An isoleucine in a surface loop is the landmark of this site, a hydrophobic side chain among mostly acidic neighbours. It belongs to our target, the bacterial bifunctional transcriptional activator/DNA repair enzyme AdaA.

Target sequence: MTEQEMWQAVLNNDAGYDGVFFYAVKTTGIYCRPSCKSKPPKKENICFFETSEQARKAGFRPCKRCRSDLIDYQPMKQIAEDVKCKIEKVYREQADLCQKLNEVGITGRRLADIFKDEYGMTPKAYADHLRLAEAKRLLKDTDKKVIDIAYSVGFGSLSAFYSFFKKEEKITPSEYRRESKTKKRTGDFRHE

Starting minibinder, 63 residues: SGEDMRIIMRLEREALELLLRKWGDSPRQRRLVEWIARAKRRASPKTFIRFLRNVIRMAEEEQ

The predicted pose of the binder on its target:
Amino acid sequence: MTEQEMWQAVLNNDAGYDGVFFYAVKTTGIYCRPSCKSKPPKKENICFFETSEQARKAGFRPCKRCRSDLIDYQPMKQIAEDVKCKIEKVYREQADLCQKLNEVGITGRRLADIFKDEYGMTPKAYADHLRLAEAKRLLKDTDKKVIDIAYSVGFGSLSAFYSFFKKEEKITPSEYRRESKTKKRTGDFRHE
Amino acid sequence: SGEDMRIIMRLEREALELLLRKWGDSPRQRRLVEWIARAKRRASPKTFIRFLRNVIRMAEEEQ
């Protein structure tokens, strides 16, 4: 790549060049990945390196904003992944998803925005998706009482579970079970 | 060149195996695999070789 091409990539914060080159800022003594969100320095104050090691050997330190010493740095994606894992662990516990997610140290609105950007849905909607999927599995695959299923997937009452399930599936949990077991007896259930 | 393509085949396999060994089947590992695929489509063979060597080195250094 030419210096002009590398300079243009820095101006554009082009993540497509991350790992291809690094730029170092003479005035601060730091080196960055091309996608770094720091304001670009004057062109005369930068130099380019092919590798992180070359920049370090020249006396530059890695940028703390873009963590140019790491293979990638995706803090918002990492937050979304951590939240997703926490939801998967706690969705069966009754009712206080919002409080347990507050332990992440981010406002609920900001967290919802971050999670929605990564997964296309809110944390609550993801938890409800997990609850619905598990409830359907238990209704289909076991003889557990509907009330026991409701509590096992995190509902505080049978009426709340029935309202939720009917809203999502358009039929009651009991109707879903009956229909699911009827299809098992008459042949393969190939469609969801 | 044919030599460049043989080097790419070896380094790409090495990088993908290293990412899987280090981070398993994980969201991060899948993002890194996608990143390598994008670089492969955009970069010249020699630039992609340098990119793959950087990826391998940085993955080995990260704790």
């Amino acid at each position: 790549m030419t210096e002009q091409e590398m300079w243009q990539a820095v101006l554009n914060n082009d993540a497509g060049y991350d790992g291809v080159f690094f730029y170092a800022v003479k005035t601060t003594g730091i080196y960055c990945r091309p996608s770094c969100k720091s304001k670009p320095p004057k062109k005369e104050n930068i130099c380019f390196f092919e590798t992180s090691e070359q920049a370090r050997k020249a006396g530059f330190r890695p940028c703390k904003r873009c963590r140019s010493d790491l293979i990638d740095y995706q803090p918002m994606k990492q937050i979304a992944e951590d939240v997703k894992c926490k939801i998967e662990k706690v969705y069966r516990e009754q009712a206080d998803l919002c409080q347990k997610l507050n332990e992440v140290g981010i406002t609920g609105r900001r967290l919802a925005d971050i999670f929605k950007d990564e997964y296309g849905m809110t944390p609550k909607a993801y938890a409800d998706h997990l609850r619905l999927a598990e409830a359907k599995r238990l209704l289909k695959d076991t003889d557990k009482k509907v009330i026991d299923i409701a509590y096992s997937v995190g509902f505080g009452s049978l009426s709340a579970f029935y309202s939720f399930f009917k809203k999502e599936e358009k039929i009651t949990p009991s109707e879903y079970r009956r229909e699911s077991k009827t299809k098992k007896r008459t042949g393969d259930f190939r469609h969801e | 060149s044919g030599e460049d393509m043989r080097i790419i085949m070896r380094l790409e396999r090495e990088a993908l195996e290293l990412l899987l060994r280090k981070w398993g089947d994980s969201p991060r590992q899948r993002r890194l695999v996608e990143w390598i695929a994008r670089a492969k489509r955009r970069a010249s063979p020699k630039t992609f070789i340098r990119f793959l060597r950087n990826v391998i080195r940085m993955a080995e250094e990260e704790q």

Every structure and every effect on binding here comes from computational prediction, not measurement.

The binder meets the target mainly through helices 2 and 3. Its W23, L32, W35 and M58 gather around that isoleucine, target I71, while other side chains reach the target stretch from D14 to V20. Each mutant is made from, and compared with, the parent sequence, meaning the best design so far.

## Mutant 1: E62->V

Relative to the parent sequence, E62->V makes the predicted interaction with the target weaker. Binder E62 sits in the loop after helix 3 and rests against target L70. Valine might seem a natural partner for leucine, but the mutant cannot be placed reliably on the target. Its short, branched side chain may lack the reach or polarity needed here, and E62 stays.

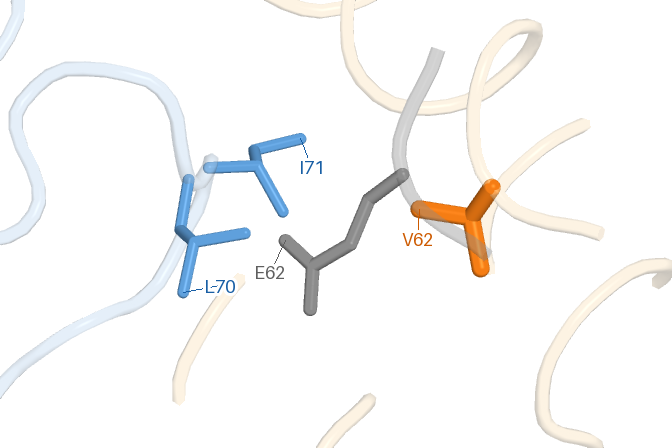
E62->V beside target L70 and I71, with the old side chain in gray, the new one in orange and the target's residues in blue. Only one of the repeated predictions is pictured each time, with dashes for its possible hydrogen bonds; the text follows the consensus of the predictions, so the two can differ.

## Mutant 2: W35->Y

The edit is W35->Y, and the computed verdict is roughly neutral for binding. On helix 2, tryptophan lies against target D18, G19 and I71. Tyrosine keeps the I71 contact, touches target D72 and hydrogen-bonds to the backbone of D18 and I71, while contacts elsewhere are both gained and lost. The new polar bonds plausibly make up for the smaller ring. The parent sequence keeps W35.

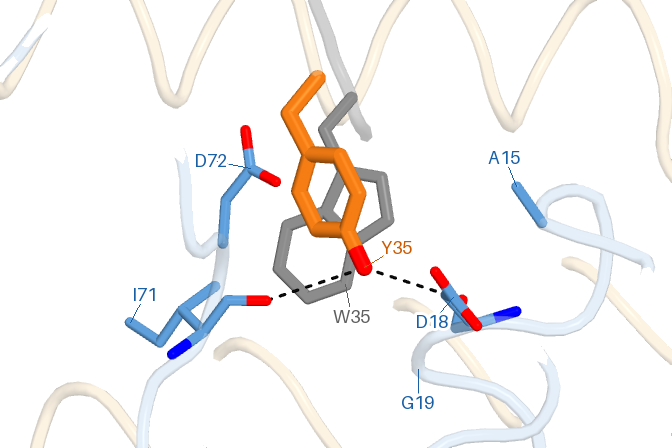
W35->Y with target A15, D18, G19, I71 and D72.

## Mutant 3: R42->G

The binder with R42->G is predicted to underperform the parent sequence. R42, at the end of helix 2, forms a salt bridge with target D14 and leans on target G16. With glycine, no dependable binding arrangement emerges. Removing the side chain forfeits those contacts and may also loosen the helix, and the edit is dropped.

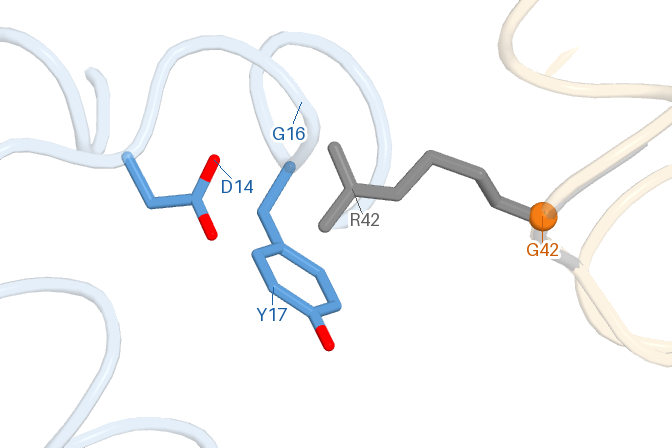
R42->G, with the mutant laid onto the parent's pose, near target D14, G16 and Y17.

## Mutant 4: E61->Y

Mutant E61->Y gives a loss in predicted affinity. E61, on helix 3, pairs with target R56 in a salt bridge. Tyrosine is bulky and uncharged, so losing that pairing is a reasonable explanation, although the mutant's placement is too uncertain to confirm it. E61 is retained.

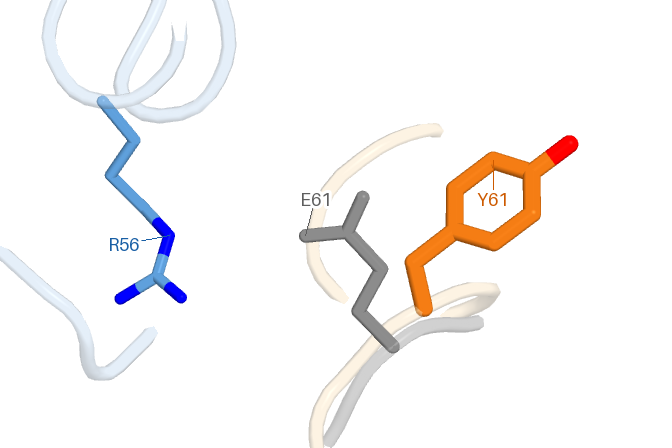
E61->Y beside target R56.

## Mutant 5: T47->L

Compared with the parent sequence, T47->L makes the modelled interaction stronger. Threonine at this helix 3 position touches target V20, whereas the longer leucine reaches target M1. Binder F51 now also contacts V20, and binder R57 loses its salt bridge with target E53. Better hydrophobic packing appears to outweigh the lost charge pair. L47 is carried forward.

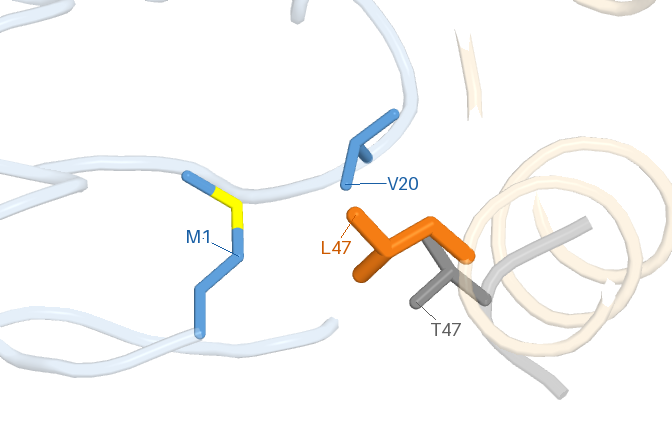
T47->L with target M1 and V20.

## Mutant 6: R31->Q

For R31->Q, the predicted verdict is strongly destabilizing for binding. In the current parent, R31 on helix 2 lies against target K77, bringing like charges close. A neutral glutamine ought to relieve that repulsion, yet the mutant has no well-defined position on the target, so these contacts do not explain the result. One clue is that R31 forms salt bridges with target D72 and E81 in the starting design, suggesting that its charge suits the wider acidic surface. R31 stays.

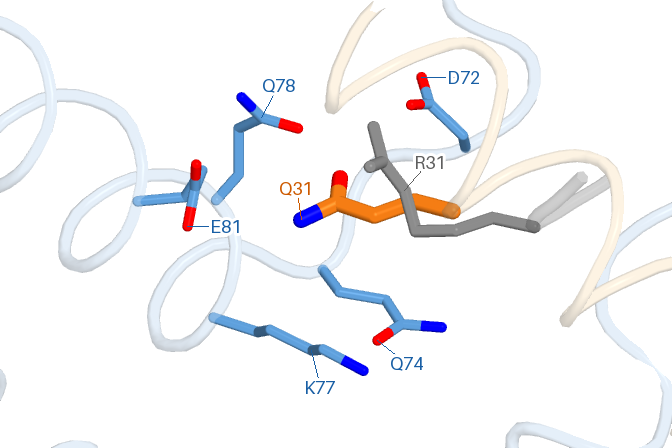
R31->Q among target D72, Q74, K77, Q78 and E81.

## Mutant 7: F51->N

The binder with F51->N is expected to fall far short of the parent sequence. F51, on helix 3, covers target G19 and V20. Because glycine has no side chain, a flat ring can approach its backbone closely. Small, polar asparagine probably cannot supply that cover, and the modelled complex becomes unreliable. The edit is discarded.

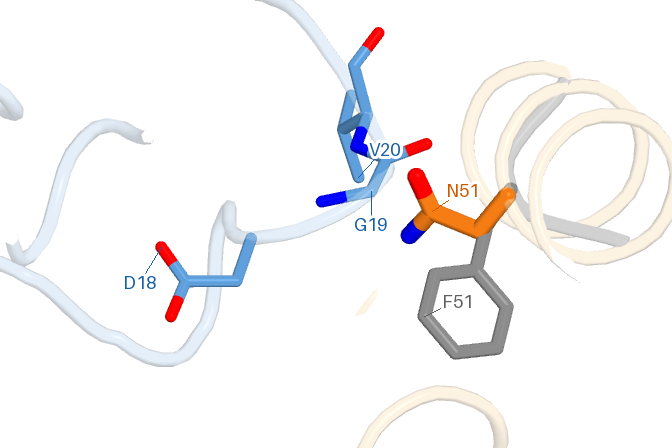
F51->N, with the mutant laid onto the parent's pose, near target D18, G19 and V20.

## Mutant 8: F51->Y

Mutant F51->Y shows a large loss in predicted affinity. The ring that meets target G19 and V20 merely gains a hydroxyl, but again no convincing complex forms. Read alongside asparagine, this suggests that the position needs a nonpolar side chain, perhaps because a hydroxyl finds neither room nor a hydrogen-bond partner. F51 remains.

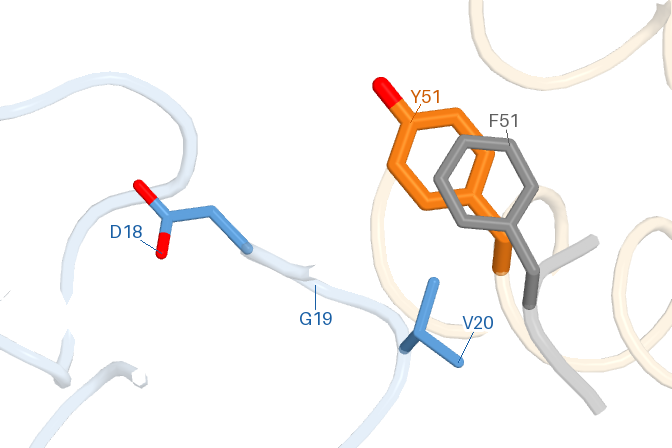
F51->Y with target D18, G19 and V20.

## Mutant 9: E62->R

Relative to the parent sequence, E62->R makes the computed interaction far weaker. In this parent, E62 both touches target L70 and hydrogen-bonds to the backbone of target I71. A carboxylate can accept a bond from a backbone NH, whereas arginine's side chain is a donor. That mismatch may be why the mutant finds no clear seat, even with acidic target residues nearby. E62 is kept.

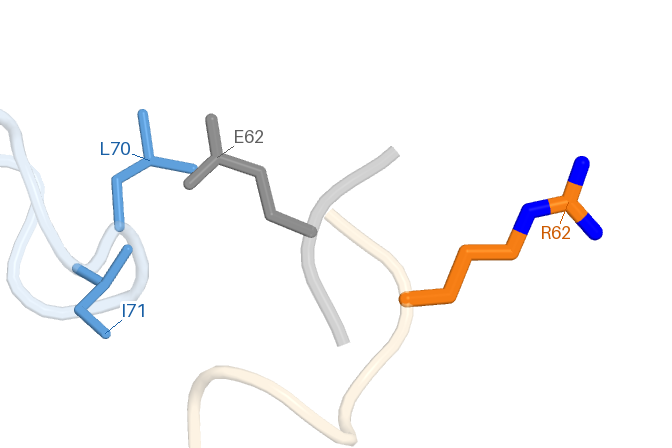
E62->R beside target L70 and I71.

## Mutant 10: R42->K and R57->H

The edits are R42->K and R57->H, and together they are predicted to stabilize binding. On helix 2, R42 contacts target D14 and G16, while the lysine replacing it holds no consistent contact in this mutant. On helix 3, R57 only grazes target T51 and E53, while histidine sits against E53 and hydrogen-bonds to it.

The compact histidine may fit that spot better, but neither edit is tested alone, so neither can take the credit. Both are carried forward.

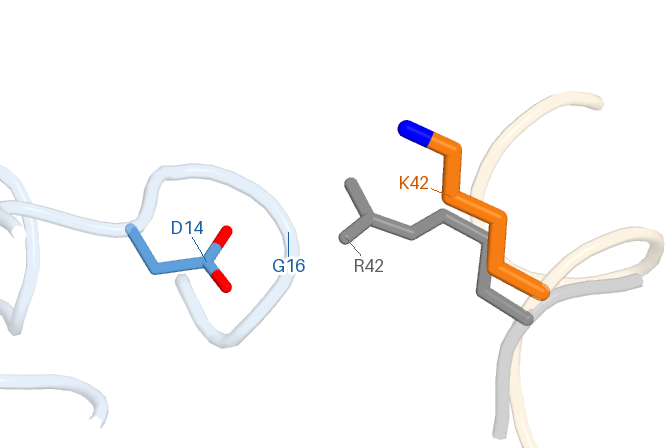
R42->K near target D14 and G16.

## Mutant 11: E62->G

The binder with E62->G underperforms the parent sequence by a wide margin in the prediction. Glycine has no side chain to replace glutamate's contact with target L70 or its bond to the target I71 backbone, and the binder's placement becomes doubtful. Valine, arginine and glycine all lack a side-chain hydrogen-bond acceptor, which may be their shared problem. E62 again stays.

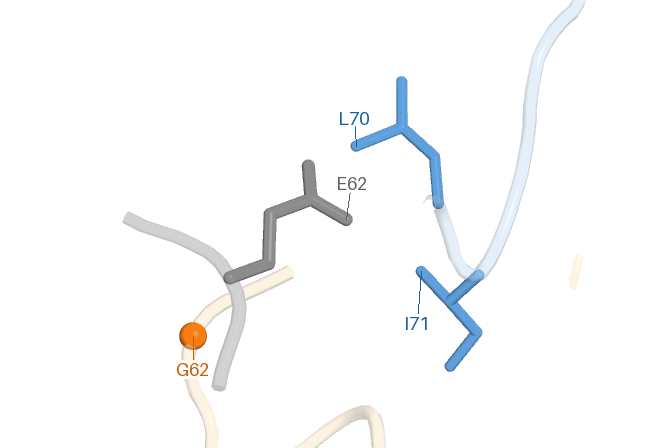
E62->G beside target L70 and I71.

## Mutant 12: A43->L

Mutant A43->L brings a gain in predicted affinity. Alanine, in the loop after helix 2, makes no lasting contact with the target. Leucine extends to target Y17 and V20, and probably helps by burying hydrophobic surface that a methyl group cannot reach. L43 joins the parent sequence.

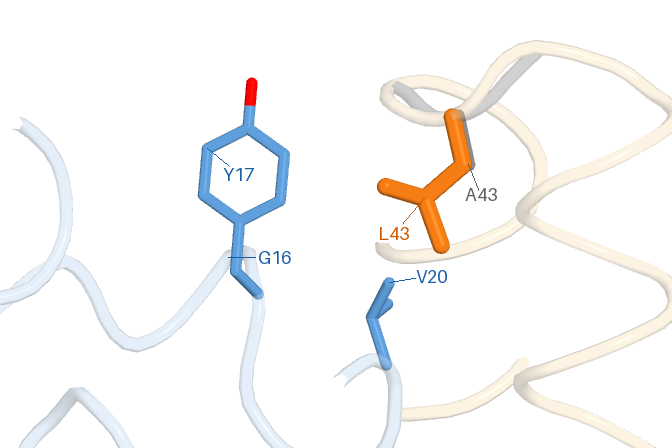
A43->L with target G16, Y17 and V20.

## Mutant 13: L32->F

Against the parent sequence, L32->F makes the modelled interaction weaker. Either side chain at this helix 2 position contacts target I71 and D72, so look at the neighbours. Binder W35 loses touch with target G19, and binder E62 loses its bond to the I71 backbone. The larger ring seems to disturb an already close fit, and L32 is retained.

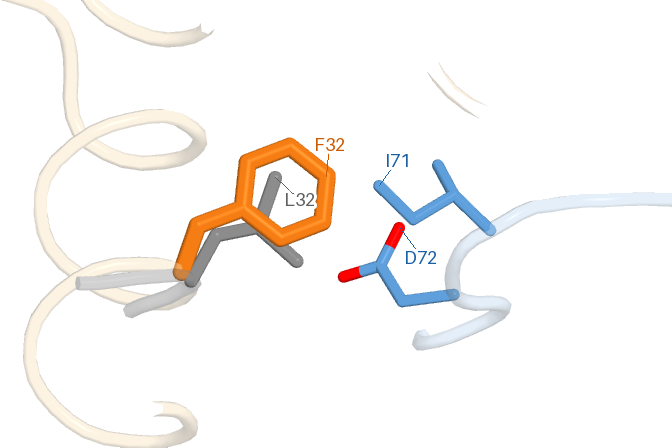
L32->F beside target I71 and D72.

## Mutant 14: L43->Y

For L43->Y, the computed verdict is strongly destabilizing for binding. In this loop position, tyrosine keeps leucine's contact with target V20 and adds a hydrogen bond to the target G16 backbone, but gives up target Y17.

The changes spread along helix 2. Binder P27 and R31 lose their hold on target E81, and binder W35 leaves target D18. New contacts appear, with binder R31, W35 and N54 touching target I79, P75 and T51 respectively. The likely reading is that accommodating tyrosine shifts the helix into a poorer position. L43 stays.

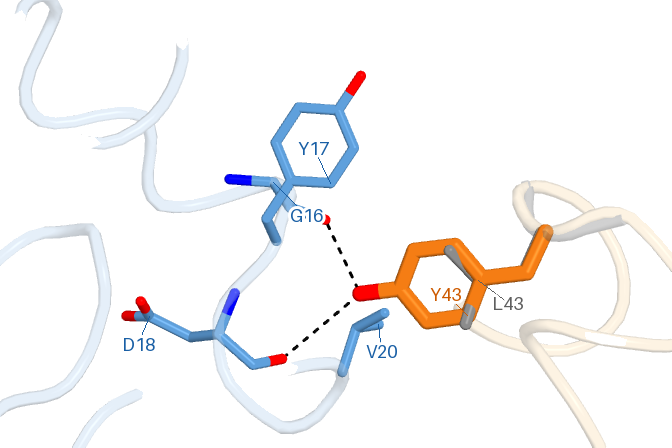
L43->Y, with the parent binder laid onto the mutant's pose, near target G16, Y17, D18 and V20.

## Mutant 15: R50->K

The binder with R50->K roughly matches the parent sequence in predicted binding. R50, on helix 3, lies against target V20 and E50, hydrogen-bonds to the V20 backbone and forms a salt bridge with E50. Lysine keeps only the salt bridge, which suggests that charge is the main contribution here. The parent sequence keeps R50.

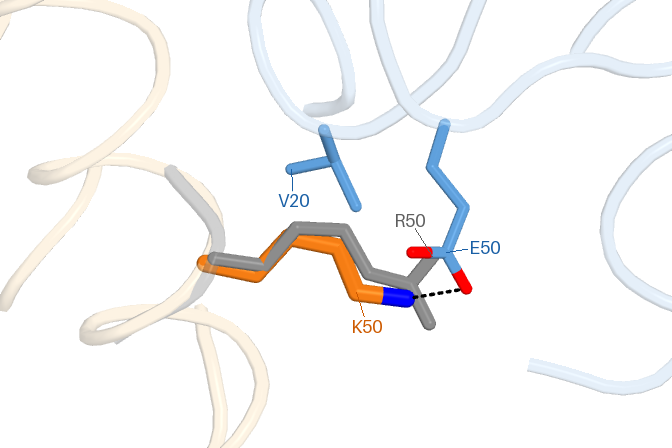
R50->K with target V20 and E50.

## What this target wants from a binder

The best design overall is mutant 12, which carries R42->K, A43->L, T47->L and R57->H and is predicted to bind far better than the start.

Final sequence: SGEDMRIIMRLEREALELLLRKWGDSPRQRRLVEWIARAKRKLSPKLFIRFLRNVIHMAEEEQ

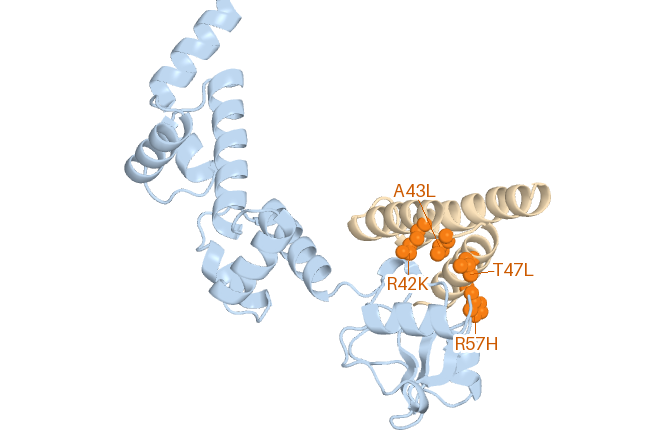
The whole final complex, with the target in pale blue, the binder in pale orange and the side chains that differ from the start as orange spheres.

The predictions favor closely fitted hydrophobic side chains in two areas. Around target I71 sit binder L32, W35, V55 and M58, with M58 also reaching target F22, D69 and L70. Leucine is preferred to phenylalanine at 32, tryptophan or tyrosine serves at 35, and positions 55 and 58 are untested. Across target M1, Y17, G19 and V20, the favored binder residues are leucines at 43 and 47 and phenylalanine at 51.

Around these areas, the predictions favor complementary polar groups. In the final complex, binder R28, R31, K42 and R50 form salt bridges with target D72, E81, D14 and E50 respectively, so K42 does find a partner there, and lysine serves about as well as arginine at 50. Binder H57 hydrogen-bonds to target E53, while binder N54 and E62 bond to the target backbone.

The edits to avoid, on these predictions, are those that remove the charge at binder positions 31, 42 or 61, replace the glutamate at 62, put a polar group at 51, or swap leucine for a bulky aromatic ring at 32 or 43.